Student: The target is an HD domain-containing protein from Paenibacillus: MQMQLVLMHNEMNHLLERDSETYDHSVRVASMAKVMAYGLKLDSKQTFQLVNGCYLHDIGKLRIPLEILNKPSGLAPHEWDLMRLHPTVGADMLKEYDFIDQEIIDVVEFHHERWNGDGYCAGLKGQDIPVFARICSIIDAFDSMISSRTYHRGLSVNEAVDQLVLNAGTQFDKQYVHIFIQQLNLNE

The starting design is a 65-residue minibinder: MAKKEPKNFRTPEEFDEWFDKNVSQYSSKIQTFLINFRPILKIFLDEDESISPEEFIKLFELVSQ

How does it sit?

Tutor: Its second and third helices lie against target helices. Binder Phe33, Phe37, Ile40 and Phe44 cover a surface including target Leu5, Val6, His9 and Tyr55, while binder Phe56, Leu59, Phe60 and Val63 follow the target's N-terminal helix. All structures and outcomes here are computed, not measured. Each variant is compared with the template, the best design so far.

Student: What does Phe33→Gln/Leu59→Lys do?

Tutor: Phe33 rests on target Val6, His9 and Asn10, and Leu59 on target Gln2, Met3 and Val6. Predicted binding is reduced. No reliable pose emerges; losing hydrophobic cover around Val6 may be responsible.

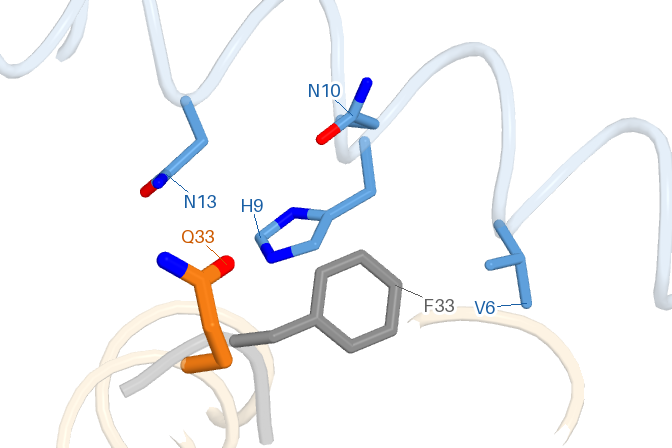
Phe33→Gln, with the old side chain gray, the new orange, and target Val6, His9 and Asn10 blue. Here and below, any dashes link polar atoms that lie close in one sampled model; some don't hold up in repeat predictions, and the text doesn't count them.

Student: And Phe37→Arg/Phe44→Val?

Tutor: Phe37 touches target His9, and Phe44 meets target Leu5, Val51, Asn52 and Tyr55. The predicted effect is strongly negative. The binder's placement becomes uncertain, perhaps because two packing rings disappear together.

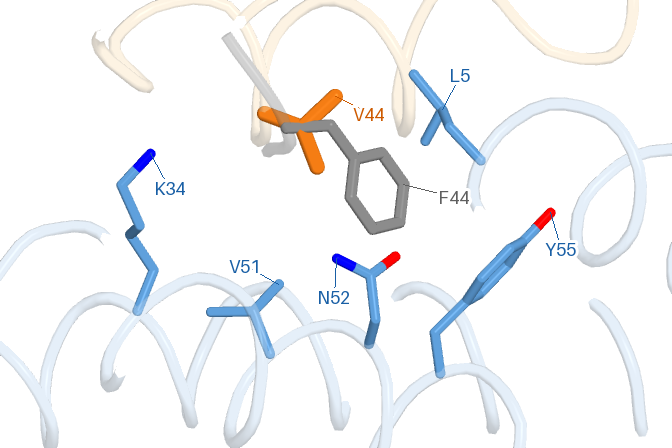
Phe44→Val beside target Leu5, Val51, Asn52 and Tyr55.

Student: What about Phe44→Tyr/Glu49→Gln?

Tutor: Phe44 occupies that same patch, while loop residue Glu49 only grazes target Met1. This variant comes out behind in the prediction. It has no dependable pose, but a hydroxyl might suit the largely nonpolar patch poorly.

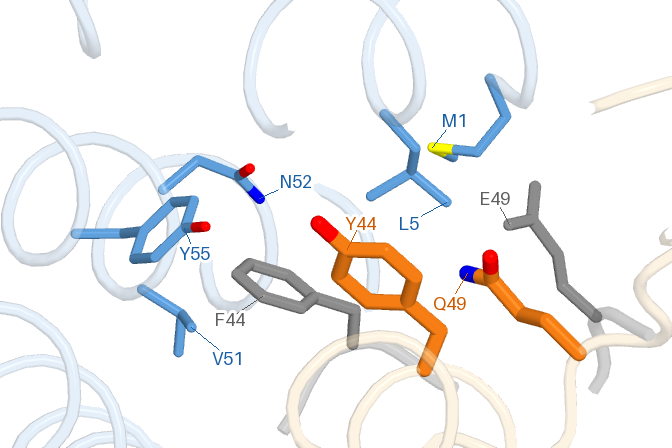
Phe44→Tyr/Glu49→Gln laid onto the template's pose, near target Met1, Leu5 and Tyr55.

Student: How does Ile40→Trp/Glu47→Ser fare?

Tutor: Ile40 sits against target Val27 and Tyr55; Glu47, in the loop, has no lasting contact. The pair is predicted to be deleterious. The pose is unresolved, and tryptophan may simply be too bulky.

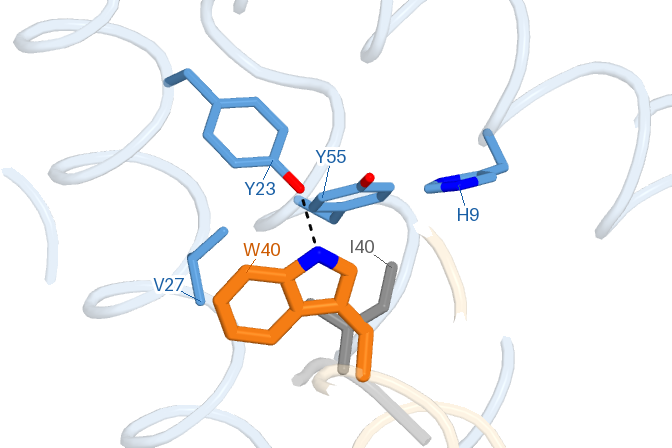
Ile40→Trp beside target His9, Val27 and Tyr55.

Student: What about Phe44→Leu?

Tutor: This replaces the ring lying against target Leu5, Val51, Asn52 and Tyr55. Predicted binding is improved, making this the template. Leucine keeps the Leu5 and Tyr55 contacts, although binder Asp46 loses its salt bridge to target Lys34. A smaller, still hydrophobic side chain probably fits more comfortably, even while touching less.

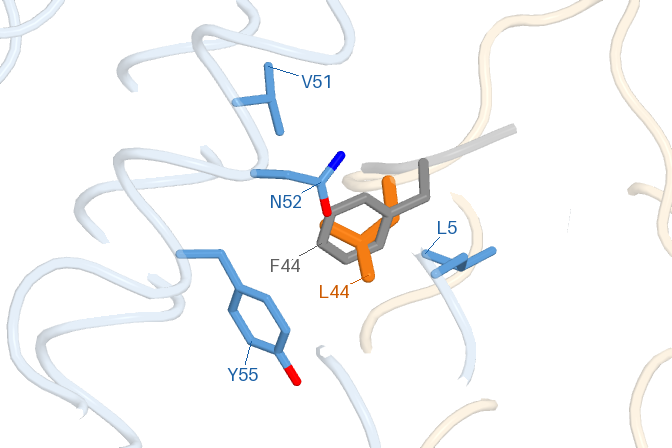
Phe44→Leu among target Leu5, Val51, Asn52 and Tyr55.

Student: And Leu45→Asn/Ile51→Phe, in the loop?

Tutor: Leu45's backbone hydrogen-bonds to target Lys34, and Ile51 touches target Gln2. The variant is computed to be highly unfavorable. Phe51 still reaches Gln2, but Asn45 disengages, and binder Phe33 loses target Val6. An altered loop may shift the whole binder.

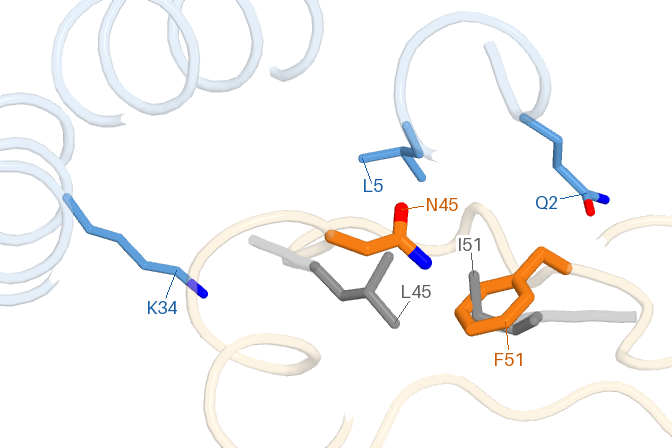
Leu45→Asn/Ile51→Phe near target Gln2, Leu5 and Lys34.

Student: What does Asn36→Arg do?

Tutor: Asn36, on the second helix, touches and hydrogen-bonds to target Asn13. Predicted binding is sharply reduced on this template. Without a trustworthy pose, contacts cannot explain why.

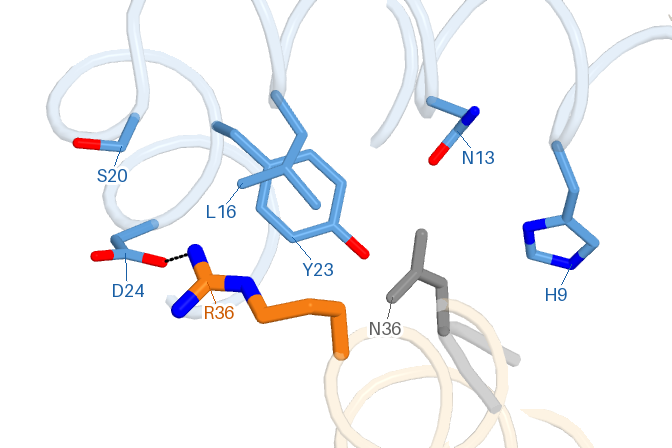
Asn36→Arg near target Asn13, Leu16 and Tyr23.

Student: How about Phe33→Tyr/Ile40→Met?

Tutor: Phe33 covers target Val6, His9 and Asn10; Ile40 meets target His9, Val27 and Tyr55. The predicted effect is negative. Tyr33 retains only a backbone hydrogen bond to His9, and Met40 keeps Val27 and Tyr55, suggesting looser packing around the histidine.

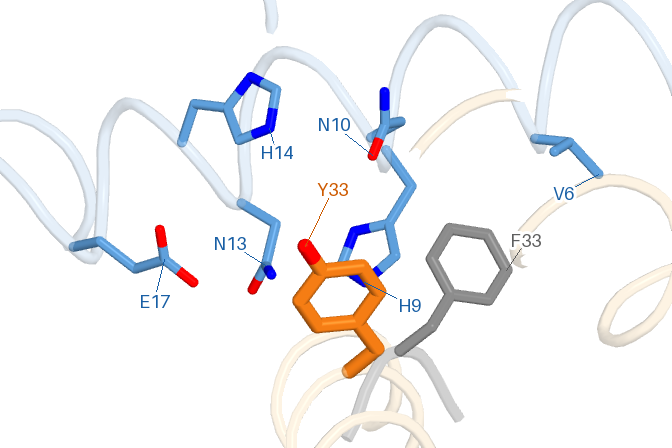
Phe33→Tyr beside target Val6, His9 and Asn10.

Student: And Glu49→Tyr?

Tutor: Glu49 has no persistent partner in the template. The mutation comes out behind in the prediction. Tyr49 reaches target Met1 and Phe48, but binder Phe33 loses target Val6 and Asn10, and binder Ile40 loses target Val27. The new loop contacts apparently cost helix packing.

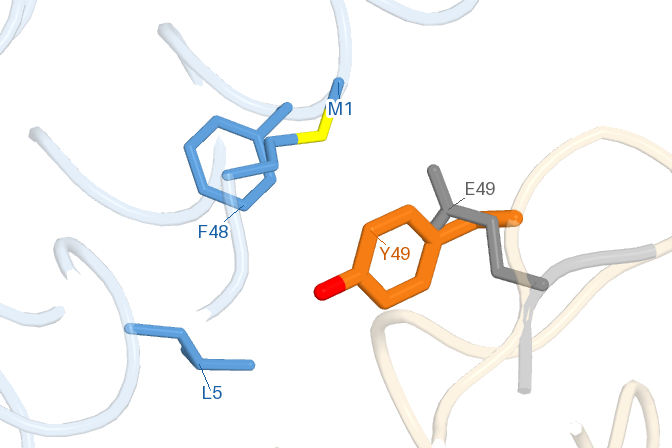
Glu49→Tyr near target Met1, Leu5 and Phe48.

Student: What happens with Phe33→Tyr/Leu44→Arg?

Tutor: Phe33 lies over target Val6, His9 and Asn10, and Leu44 against target Leu5 and Tyr55. Together the mutations are predicted to be severely deleterious. No convincing pose remains. Burying a charge at 44 is plausibly costly, though that mutation is not isolated.

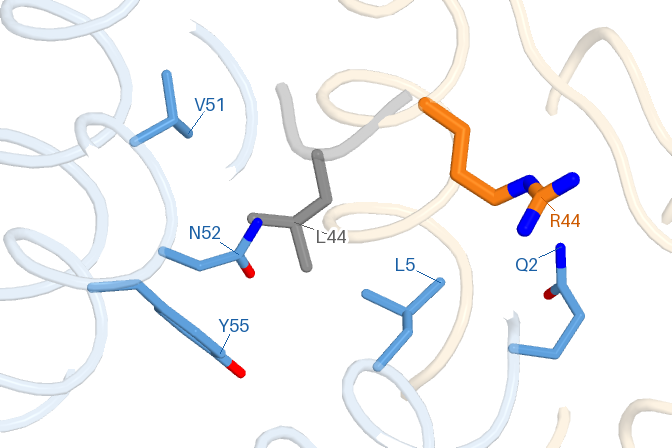
Leu44→Arg laid onto the template's pose, near target Leu5 and Tyr55.

Student: What about Phe37→Gln?

Tutor: Phe37 leans on target His9 and hydrogen-bonds to it through the backbone. Predicted binding is reduced. Gln37 hydrogen-bonds to target His9 and Tyr55, yet binder Phe33 slips off target Val6 and Asn10. The polar contacts seem not to repay the lost packing.

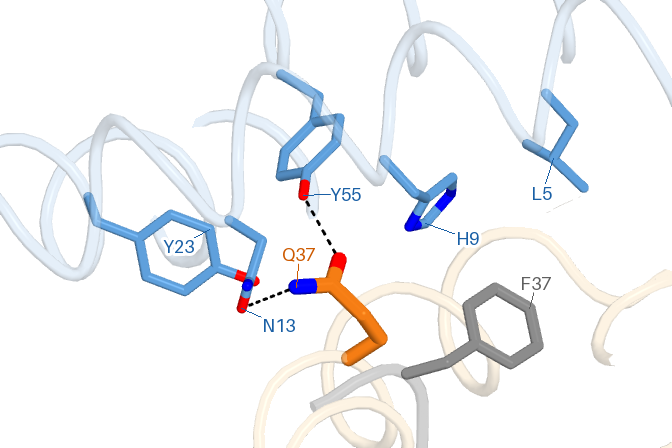
Phe37→Gln beside target His9 and Tyr55.

Student: And Phe33→Tyr alone?

Tutor: The original ring again spans target Val6, His9 and Asn10. The change is computed to be unfavorable. Tyr33 keeps His9 and Asn10 but trades packing against Val6 for a hydrogen bond to its backbone. This site appears to prefer a wholly nonpolar ring.

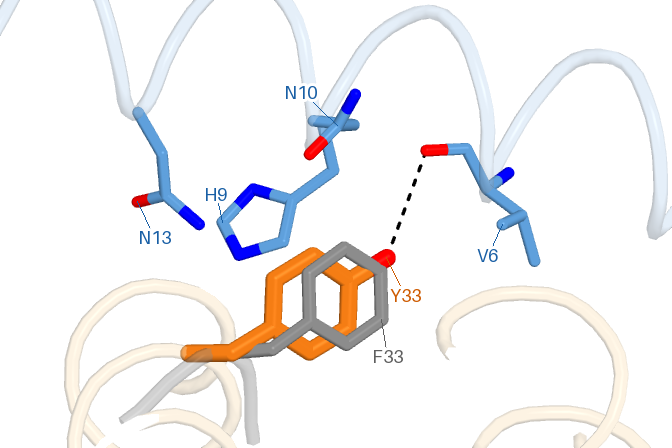
Phe33→Tyr with target Val6, His9, Asn10 and Asn13.

Student: How does Lys42→His/Leu45→Ile do?

Tutor: Both original residues, where the second helix meets the loop, hydrogen-bond to target Lys34 through their backbones. The variant falls far behind in the prediction. His42 has no stable contact, Ile45 merely brushes Lys34, and binder Phe33 and Ile40 lose some packing. Side chains may matter here by positioning the backbone.

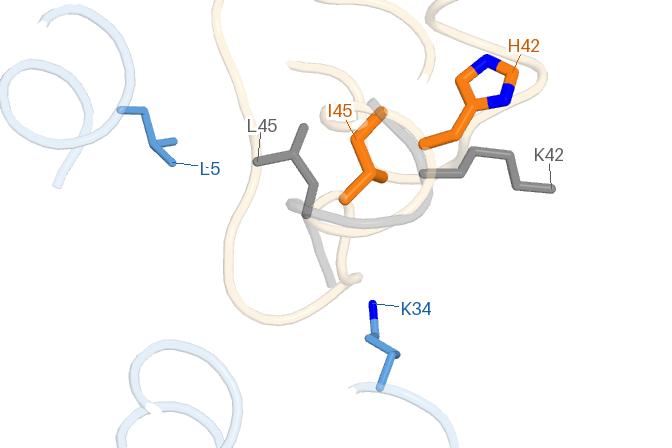
Lys42→His/Leu45→Ile near target Leu5 and Lys34.

Student: What about Ile51→Leu/Leu59→Phe?

Tutor: Ile51 touches target Gln2, and Leu59 meets target Gln2, Met3 and Val6. The predicted effect is negative. Both replacements keep those partners, so the contacts offer no explanation.

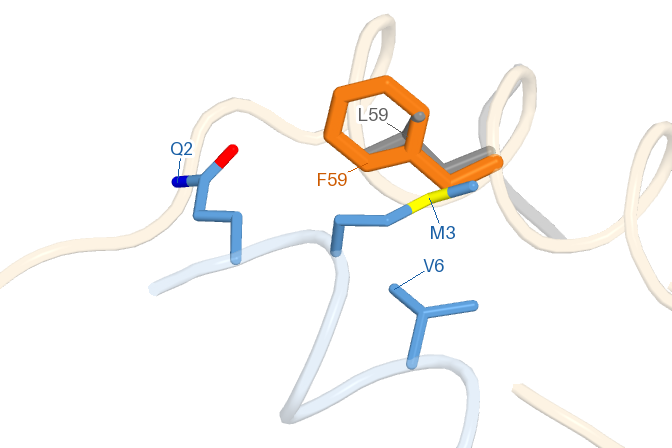
Leu59→Phe beside target Gln2, Met3 and Val6.

Student: And Asp46→Pro/Ser52→Asn?

Tutor: In the loop, Asp46 hydrogen-bonds to target Ser44, while Ser52 has no regular partner. The pair is predicted to be beneficial and becomes the template. Pro46 nestles against target Met1 and Phe48, and binder Asn52 makes a backbone hydrogen bond to target Gln2. Binder Glu47 and Asp48 gain hydrogen bonds to target Tyr38 and Ser44, respectively, though binder Phe56 loses target Leu5. Proline may steady the loop, but either mutation could be responsible.

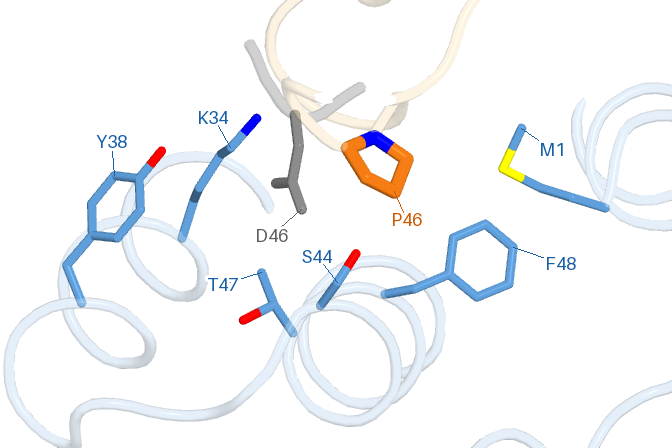
Asp46→Pro near target Met1, Tyr38, Ser44 and Phe48.

Student: What does Asn36→Arg/Leu59→Gln do?

Tutor: Asn36 hydrogen-bonds to target Asn13, and Leu59 rests on target Gln2, Met3 and Val6. This variant comes out ahead in the prediction and is carried forward. Arg36 lies along target Asn13 and Leu16 and forms a salt bridge with target Glu17. Gln59 hydrogen-bonds to Gln2 while keeping Met3 and Val6. Since arginine alone fares badly on the earlier template, its effect probably depends on Gln59, the revised loop, or both.

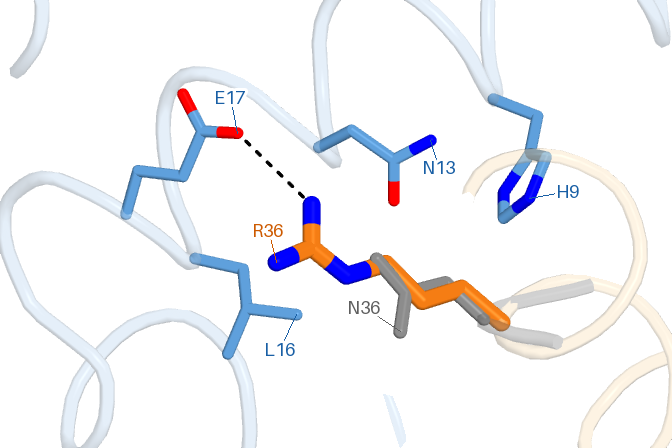
Asn36→Arg beside target Asn13, Leu16 and Glu17.

Student: How about Leu45→Trp/Gln59→Glu?

Tutor: Leu45's backbone engages target Lys34; Gln59 hydrogen-bonds to target Gln2 and touches target Met3 and Val6. Predicted binding is greatly reduced. Glu59 preserves those contacts, but Trp45 scarcely reaches Lys34. The lost backbone bond, or a charge beside nonpolar residues, could account for it.

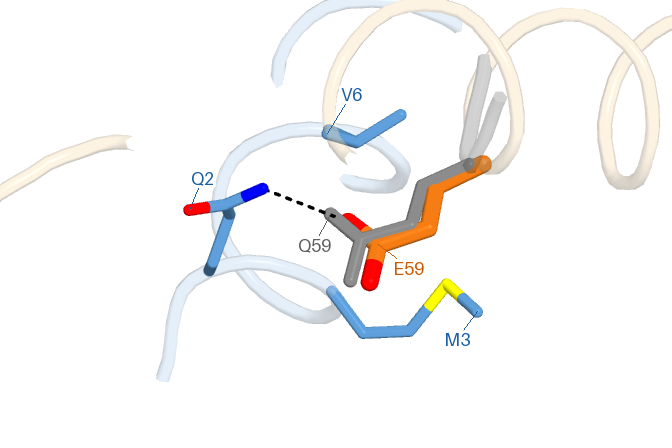
Gln59→Glu beside target Gln2, Met3 and Val6.

Student: Which design is best overall?

Tutor: The one carrying Asn36→Arg/Phe44→Leu/Asp46→Pro/Ser52→Asn/Leu59→Gln. Its predicted binding is much improved over the start, and its interface is modelled with confidence: MAKKEPKNFRTPEEFDEWFDKNVSQYSSKIQTFLIRFRPILKILLPEDESINPEEFIKQFELVSQ

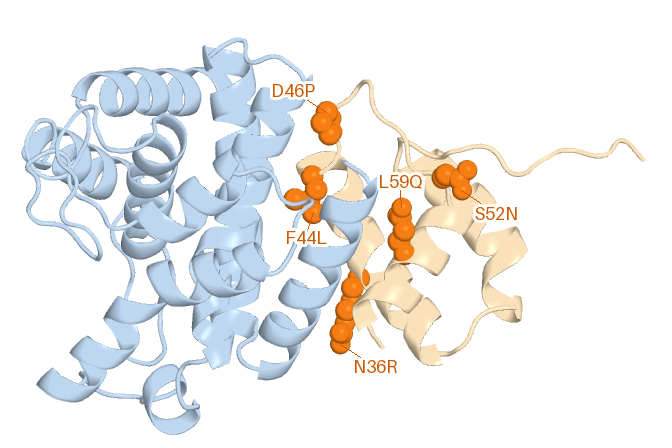
The final complex, with the target pale blue, the binder pale orange and the mutated side chains as orange spheres.

Student: So what does this target want from a binder?

Tutor: The predictions favor a hydrophobic face on the second helix: Phe33 over target Val6, His9 and Asn10, Phe37 against His9, and medium-sized aliphatic residues, Ile40 and Leu44, around target Tyr55. They favor keeping binder Lys42, Ile43 and Leu45, whose backbones hold target Lys34. They also favor two binder pairs: Pro46 with Asn52, seating the loop against target Met1, Gln2 and Phe48, and Arg36 with Gln59, long polar side chains that both pack and bond, reaching target Glu17 and Gln2 respectively.

They argue against added polarity at binder positions 33 and 37, and against new contacts that cost helix packing. On the evidence of paired mutations only, they also disfavor tryptophan or methionine at 40, valine, tyrosine or arginine at 44, a charge at 59, and replacing Leu45.